Questions and answers on a nanobody against Beta-hydroxyacyl-ACP dehydratase

The target is Beta-hydroxyacyl-ACP dehydratase from Planctomycetota bacterium, possibly one domain of it, and the binder is a nanobody. Residues are numbered sequentially along each chain as shown.

Target sequence: MPRALVDLSSLDLSQDVLPIETVRAHLPHRHEFQMIDGVCHLDLEAGSIVSYKDWDPEPWWARGHIPGRPLMPGVLQCEGAAQTATLLLKLLEGYAPEQFVGLGGLENTRFRGQVTPPCRVHFVSTVGKKSGNRMARYPAQAYCGGKLVMDMELLGVLL

Starting nanobody: EVQLQASGGGFVQPGGSLRLSCAASGAPRYAPTRGWFRQAPGKEREFVSAIGGVLIVRHYYADSVKGRFTISRDNSKNTVYLQMNSLRAEDTATYYCAWFLPGGGEPLYPYWGQGTQVTVSS

The predicted pose of the binder on its target:
């Protein structure tokens, strides 16, 4: 099991700490692909972020993944974590909201548990490392019910 | 608490140069965007320049100052500099340094320093 990027049990995750307008300005995803309902932690000393997505009992993916046994697709866990890491990257690297960060890859992805609706999924990321000339690796994790369900690295292309 | 001290203002003739400094104390480790705003009497505060980035340094300038002003930083001193060359009368203003996150409009979590006066006149 990888180490937690942030000790969630030590944090007050009950309040949003960014205006939703800021999130939507930096992340153009909408409708089914809006994977972040809010940001509940941002620590500029540690360089860390926690976001969340709330799923009701019948999320749009549940009828097809999997019929009779709803489970959040692993790729959507990756998508939510990637959006969260991208937001942290843009804020810490000073991107204007309209500027784009390229997706270079999702690396070392592992799924560690199931996510069953209804649930709140927390996405976590921390400051990354430069990788080559124009790339950065930002680690990211997803949690549900206090358990780590996914970990990966986002490879972002710094334009 | 972040505290910002701006200095280096003064009186200068058109075409002259000044260098502003902004020293910070208490800044969080990952507060990457630092910059300068200015406000002339009776006018709105306007963006001048910013420098940011932890992994890759990014420099931003308002169109009105591009080519004349240069922003830089010295992270070991927690200090940001604005080199102002080829100064014009319209550059006369109180200059404020700020540390902030880009918010999609207004700066987020802005910390403002005390202003330093720049006066450009014959």
């Amino acid at each position: 099991m990888p180490r937690a990027l942030v000790d969630l049990s030590s944090l007050d995750l009950s309040q949003d700490v960014l205006p939703i307008e800021t999130v939507r300005a930096h992340l153009p995803h909408r409708h089914e692909f809006q994977m972040i309902d809010g940001v509940c932690h941002l620590d500029l000393e540690a360089g860390s972020i926690v976001s969340y997505k709330d799923w009701d009992p019948e999320p749009w993916w549940a009828r097809g993944h999997i019929p009779g046994r709803p489970l959040m697709p692993g790729v959507l866990q990756c998508e939510g974590a990637a959006q969260t890491a991208t937001l942290l990257l843009k804020l810490l690297e000073g991107y204007a909201p309209e500027q784009f960060v390229g997706l270079g890859g999702l690396e070392n992805t592992r799924f560690r548990g199931q996510v069953t609706p209804p649930c709140r999924v927390h996405f976590v990321s921390t400051v990354g490392k430069k990788s080559g000339n124009r790339m950065a690796r930002y680690p990211a994790q997803a949690y549900c019910g206090g358990k780590l369900v996914m970990d990966m690295e986002l490879l972002g292309v710094l334009l | 608490e972040v505290q910002l001290q701006a200095s280096g203002g003064g009186f200068v003739q058109p075409g002259g140069s000044l260098r502003l400094s902004c020293a910070a104390s208490g800044a969080p480790r990952y507060a990457p965007t630092r910059g300068w705003f200015r406000q002339a009497p009776g006018k709105e505060r306007e963006f001048v320049s910013a420098i940011g980035g932890v992994l890759i340094v990014r420099h931003y300038y308002a169109d009105s100052v591009k080519g004349r002003f240069t922003i830089s930083r010295d992270n070991s001193k927690n200090t940001v500099y604005l080199q102002m060359n080829s100064l014009r009368a319209e550059d006369t203003a109180t200059y404020y340094c700020a540390w902030f996150l880009p918010g999609g409009g207004e700066p987020l979590y802005p910390y403002w320093g005390q202003g330093t006066q720049v006066t450009v006149s014959s």

The nanobody covers a mostly greasy site on the target. CDR1 lies against L42 to G47, with Y30 resting on L44, E45, A46, G47, L92 and V127. CDR2 runs along E93 and reaches K130, R134 and L158, while R58 meets Y95 and L159. CDR3 covers V17 to H26 and touches L44 and G94. Structures and outcomes alike are computed, and no experiment has tested any of them. Each variant is compared with the template, meaning the best design so far.

Q: Is Y30L, in CDR1, a neutral change as far as binding goes?

A: No, it's detrimental, with a large predicted loss, and the template stays as it is. Y30 of the binder lies across target residues L44, E45, A46, G47, L92 and V127, and its backbone hydrogen-bonds with that of L44. The model finds no reliable placement for the leucine variant, so there are no new contacts to read. Leucine is greasy but has no aromatic ring, which probably leaves this broad patch less well covered.

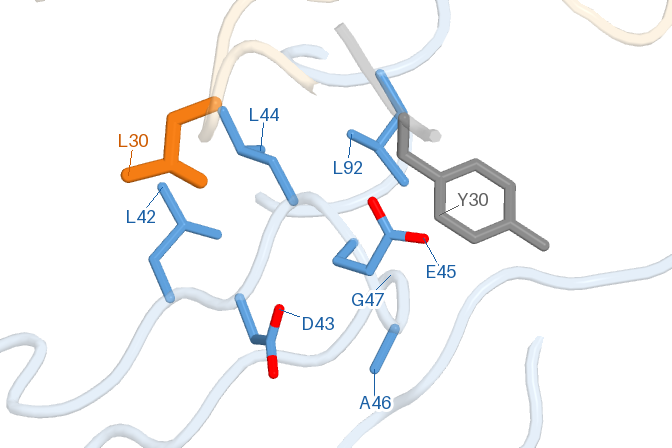
Y30L laid onto the earlier design's pose, with the old side chain in gray, the new one in orange and target residues L42, D43, L44, E45, A46, G47 and L92 in blue. These views use one predicted model apiece and draw its polar contacts as dashes; the text counts only contacts that most of the models share.

Q: Is it correct to say that the Y30F + G104F variant, changed in CDR1 and CDR3, outperforms the template in binding the target?

A: Incorrect; it is predicted to underperform by a wide margin, and neither mutation is kept. F30 keeps the ring of Y30 but loses its hydroxyl. G104 makes only light contact with target residues A25 and P97, and phenylalanine puts a large side chain there. That bulk may be hard to fit, but the two mutations arrive together and the model gives no dependable pose, so neither can be singled out.

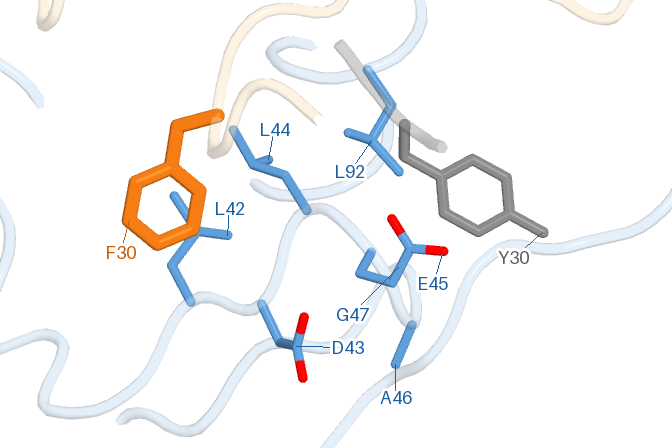
Y30F laid onto the earlier design's pose, near target residues L42, D43, L44, E45, A46, G47 and L92.

Q: Say we engineer I56E into CDR2. Gain, loss, or no real change in binding?

A: No real change is predicted, so the template keeps I56. The isoleucine rests on target residues R134 and L158. Glutamate gives up that packing and forms a salt bridge with K130 instead, while the backbone hydrogen bond to E93 remains. The likely reading is an even trade: a negative charge suits this basic corner of the target about as well as a greasy side chain does.

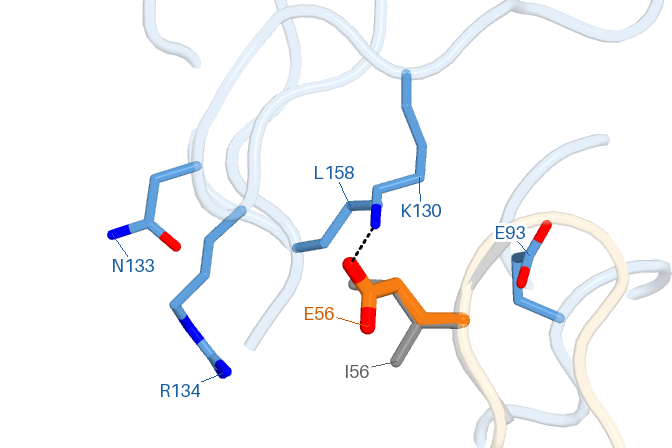
I56E beside target residues E93, K130, N133, R134 and L158.

Q: Is P32R + G104A, one mutation in CDR1 and one in CDR3, a neutral change as far as binding goes?

A: No, it's beneficial: the model predicts a plain improvement, and both mutations carry forward into the new template. R32 still lies against the target's L92, as P32 did. A104 now packs on E21, where glycine had no side chain to offer. A backbone hydrogen bond from G103 to T22 disappears, while Y60 settles on Q99 and P102 on Y95. The small methyl group of alanine may help fill the space near E21, though this pair alone cannot divide the credit.

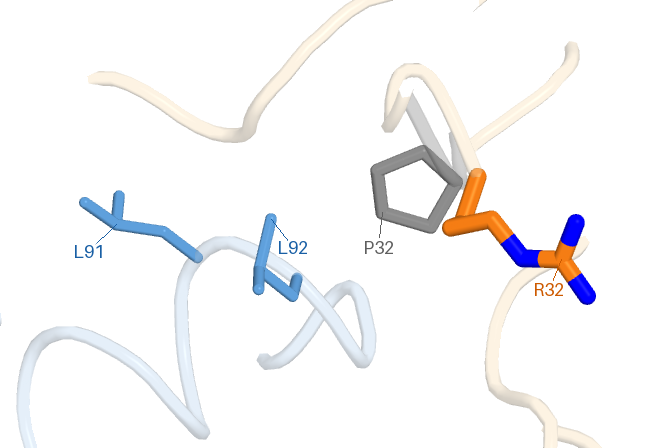
P32R beside target residues L91 and L92.

Q: Is it correct to say that the A104G variant, which returns this CDR3 position to glycine, outperforms the template in binding the target?

A: Incorrect; a large loss is predicted, and A104 stays. This variant isolates the alanine in the presence of R32. Without its methyl group the packing on the target's E21 has nothing to make it, and the model no longer settles on a trustworthy pose. Such a large effect from so small a group is more than that one contact explains.

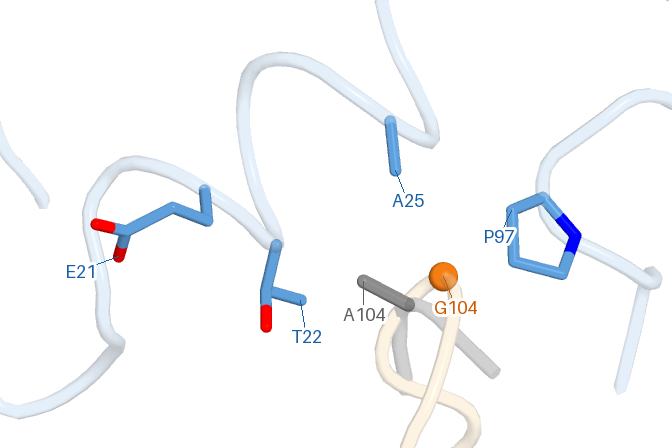
A104G beside target residues E21, T22, A25 and P97.

Q: Say we engineer L55H + L101Y into the binder, in CDR2 and CDR3. Gain, loss, or no real change in binding?

A: Loss, and a large one by prediction, so both leucines stay. L55 packs on K130 and L158 of the target and has a backbone hydrogen bond to E93; L101 packs on L44. Histidine is more polar than leucine, which may suit the contact with L158 poorly, and tyrosine is bulkier than the leucine it replaces. With no confident placement and two mutations at once, the blame cannot be assigned.

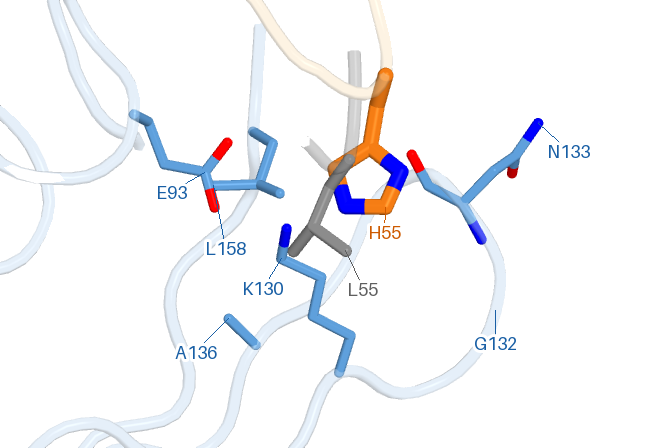
L55H beside target residues E93, K130, G132, N133, A136 and L158.

Q: Is R58W, in CDR2, a neutral change as far as binding goes?

A: No, it's detrimental, with a large predicted drop, and R58 is retained. The arginine side chain hydrogen-bonds to the target's Y95 and to the backbone of L159. Tryptophan finds plenty of its own contacts, packing on G94, Y95, A96 and Q99 and hydrogen-bonding to Q99 and the backbone of G94. Elsewhere, though, R29 leaves E45, Y30 leaves L44, and V54 loses its backbone hydrogen bond to E93. Losing arginine's polar links may matter more than the added surface, but the local contacts alone don't settle it.

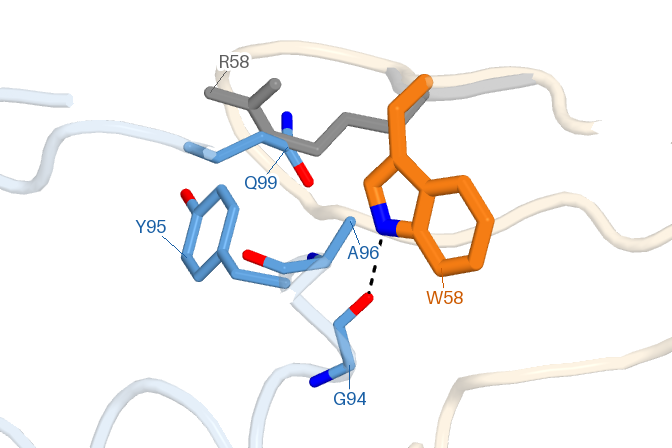
R58W in its new pose with the old binder laid onto it, beside target residues G94, Y95, A96 and Q99.

Q: Is it correct to say that the Y30N + A104G variant, changed in CDR1 and CDR3, outperforms the template in binding the target?

A: Incorrect; it is predicted to fall far short, and the template is unchanged. Asparagine is small and polar, a poor substitute for an aromatic ring resting on L44, A46 and L92 of the target. Yet A104G brings a large predicted loss by itself, so this pair doesn't show how much N30 adds. The variant has no reliable pose.

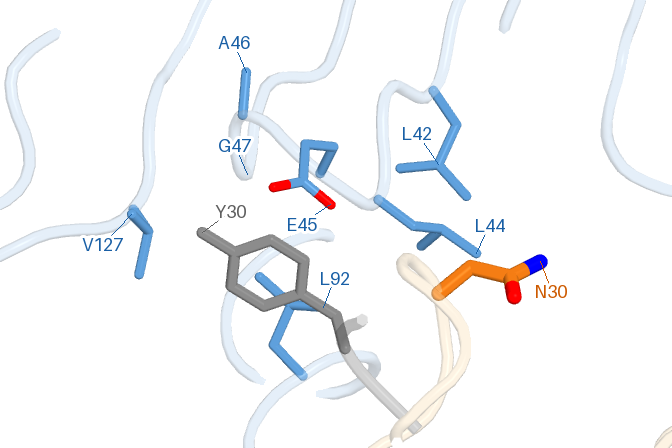
Y30N laid onto the earlier design's pose, near target residues L42, L44, E45, A46, G47, L92 and V127.

Q: Say we engineer Y30N + R32P into CDR1. Gain, loss, or no real change in binding?

A: Loss, again predicted to be large, and Y30 and R32 both remain. Here A104 is left in place, so the earlier glycine reversion is not the cause. Asparagine again removes the ring that covers the target's greasy patch, which probably hurts. Still, R32 rests on L92, its return to proline is not tested alone, and the model offers no clear pose to separate the two.

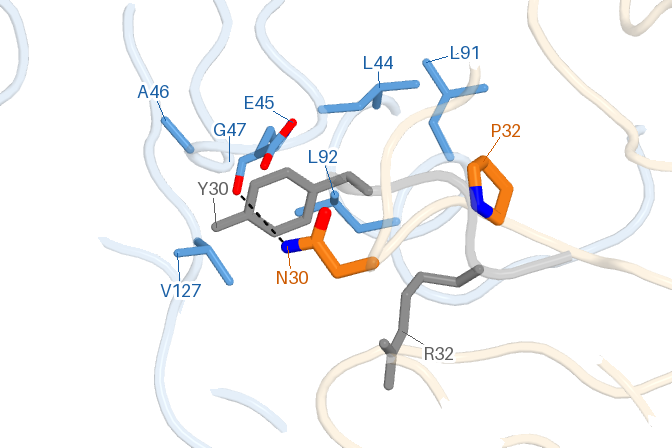
Y30N + R32P beside target residues L44, E45, A46, G47, L91, L92 and V127.

Q: Is R58F + G103F, in CDR2 and CDR3, a neutral change as far as binding goes?

A: No, it's detrimental, with a large predicted loss, and neither mutation is adopted. Phenylalanine cannot hydrogen-bond through its side chain, so the links from R58 to Y95 and the backbone of L159 must go. G103 lies lightly against target residues T22, H26 and P97, where a ring may be too big. No dependable pose emerges, and the two effects stay entangled.

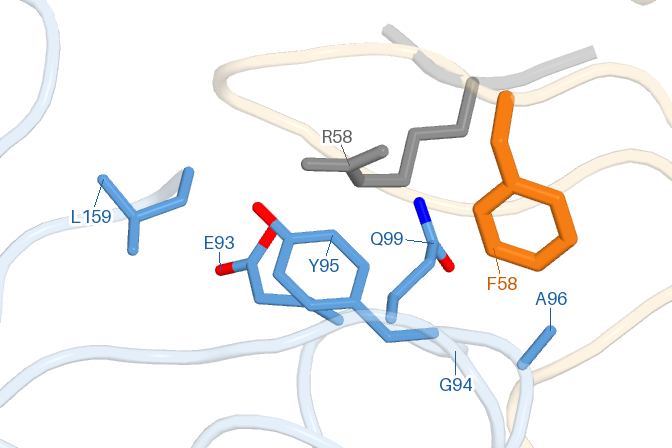
R58F beside target residues E93, G94, Y95, A96, Q99 and L159.

Q: Is it correct to say that the P102A variant, in CDR3, outperforms the template in binding the target?

A: Incorrect; the prediction is a large loss, and P102 stays. The proline packs on H26, L91, G94 and Y95 of the target. Alanine keeps the backbone hydrogen bond to H26 but none of that packing, probably because it is smaller. CDR1 suffers too: R29 and Y30 lose their contacts with E45, and Y30 also leaves L44. New contacts from R32 to L44, L101 to L91 and the backbone of I56 to E93 don't make up for it.

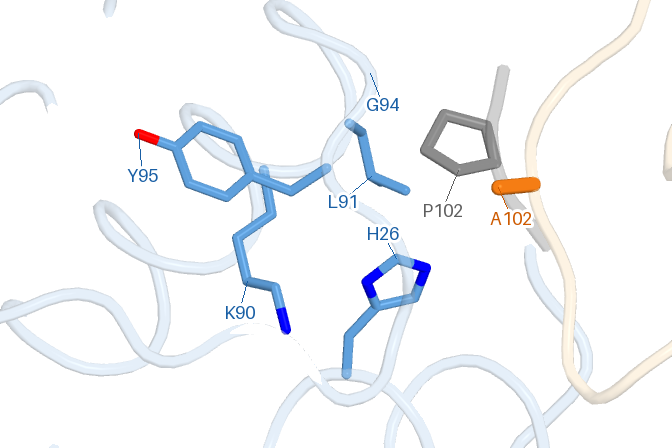
P102A beside target residues H26, K90, L91, G94 and Y95.

Q: Say we engineer Y109L into CDR3. Gain, loss, or no real change in binding?

A: Loss, predicted to be large, so the template keeps Y109. The tyrosine side chain hydrogen-bonds to the backbone of the target's V17. Leucine can't make that bond and has no aromatic ring either, and the model gives no confident pose. This variant removes both features at once, so it doesn't show which one counts.

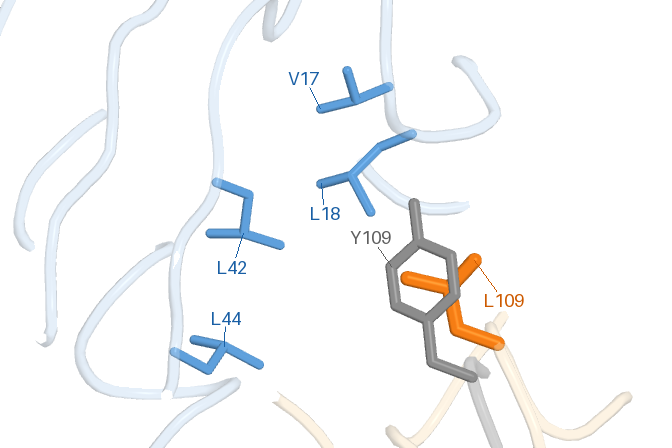
Y109L beside target residues V17, L18, L42 and L44.

Q: Is R29V + G103Y, in CDR1 and CDR3, a neutral change as far as binding goes?

A: No, it's detrimental, and the predicted loss is large; R29 and G103 are both kept. R29 lies against the target's E45, where its positive charge faces a negative one. Valine has no charge to offer, and tyrosine at 103 brings bulk close to T22, H26 and P97. Either could be the problem, since the pose is unreliable and the mutations are not tested apart.

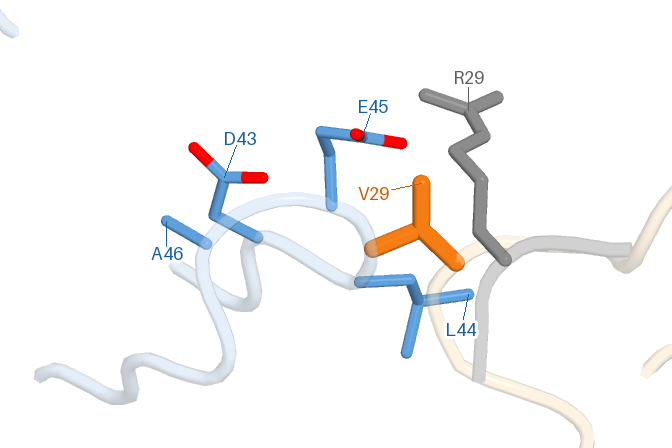
R29V laid onto the earlier design's pose, near target residues D43, L44, E45 and A46.

Q: Is it correct to say that the Y109F variant, in CDR3, outperforms the template in binding the target?

A: Correct; it is predicted to do plainly better, and F109 joins R32 and A104 in the new template. The hydrogen bond to the backbone of V17 is gone, and the ring now packs on the target's L18. Set beside Y109L, this suggests that the aromatic ring matters here and the hydroxyl does not, which fits a greasy neighbor such as L18.

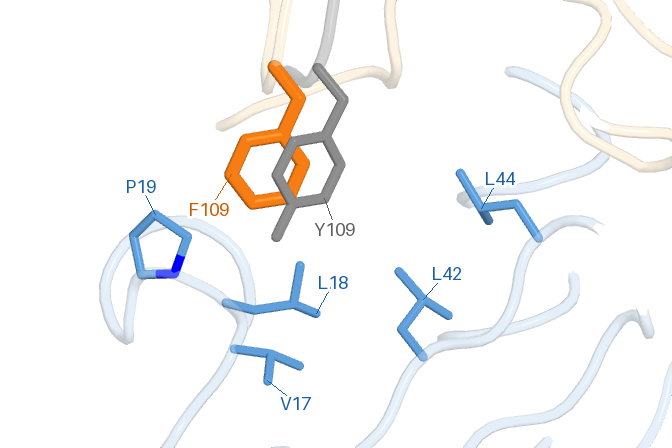
Y109F beside target residues V17, L18, P19, L42 and L44.

Q: Say we engineer R58T into CDR2. Gain, loss, or no real change in binding?

A: Loss, plain rather than large by prediction, and R58 stays. Threonine is too short to replace arginine's hydrogen bonds to Y95 and the backbone of L159, and only grazes Y95 and Q99. Y60 loses its hydrogen bonds to Q99 and the backbone of G94, and R29 leaves E45. A new hydrogen bond from T33 to the backbone of G94, with added packing by Y60 on A96 and L101 on L91, seems not to compensate.

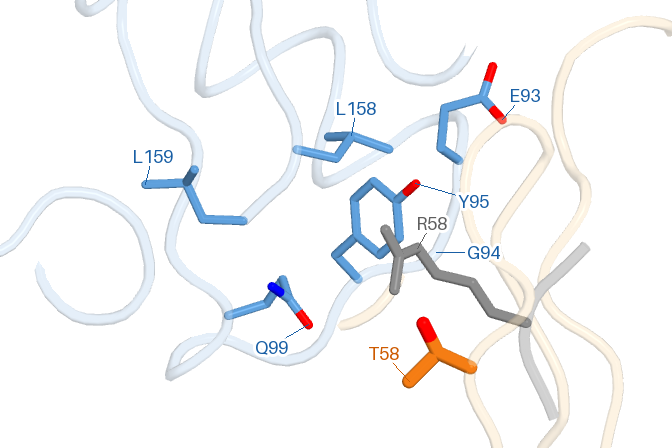
R58T beside target residues E93, G94, Y95, Q99, L158 and L159.

Q: Is G53Y, in CDR2, a neutral change as far as binding goes?

A: No, it's detrimental, with a large predicted loss, and G53 remains. The glycine pairs backbone to backbone with the target's E93. Tyrosine adds a large side chain where there was none, which may disturb this close approach. The model can't place the variant with confidence, so that remains an inference.

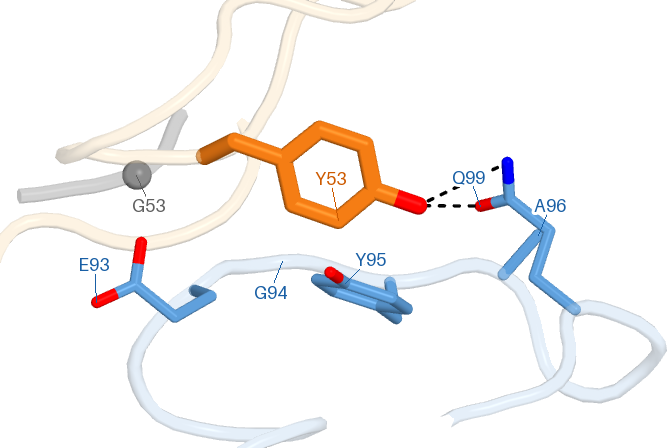
G53Y beside target residues E93, G94, Y95, A96 and Q99.

Q: Which design stands best at the end?

A: The one carrying P32R + G104A + Y109F. It is predicted to bind far better than the starting nanobody, though the model is only moderately confident in its interface.

Final nanobody: EVQLQASGGGFVQPGGSLRLSCAASGAPRYARTRGWFRQAPGKEREFVSAIGGVLIVRHYYADSVKGRFTISRDNSKNTVYLQMNSLRAEDTATYYCAWFLPGAGEPLFPYWGQGTQVTVSS

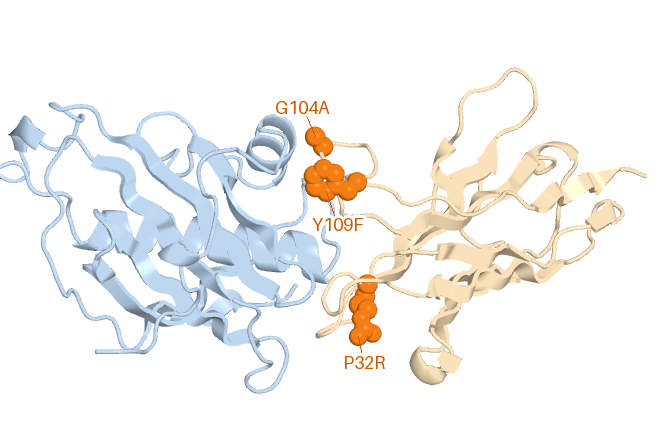
The whole final complex, with the target in pale blue, the binder in pale orange and the side chains that differ from the start as orange spheres.

Q: What does this target want from a binder?

A: The predictions favor an aromatic side chain at 30, over L44, A46 and L92. Tyrosine is the safe choice: leucine fails alone, while phenylalanine and asparagine fail only in company. At 58 they favor arginine, whose polar reach to Y95 and L159 is not matched by threonine or tryptophan, nor by phenylalanine in a pair. Proline suits 102, against H26, L91, G94 and Y95. Alanine suits 104, near E21, at least alongside R32; R32's own share is unresolved. Position 109 wants a ring without a hydroxyl, facing L18.

Position 56 is more forgiving, accepting a greasy residue or a glutamate that can reach K130. Glycine is best left at 53, beside E93. Large side chains at 103 and 104, and the loss of R29 or of the leucines at 55 and 101, are also best avoided, but more tentatively, because those changes were only seen in pairs.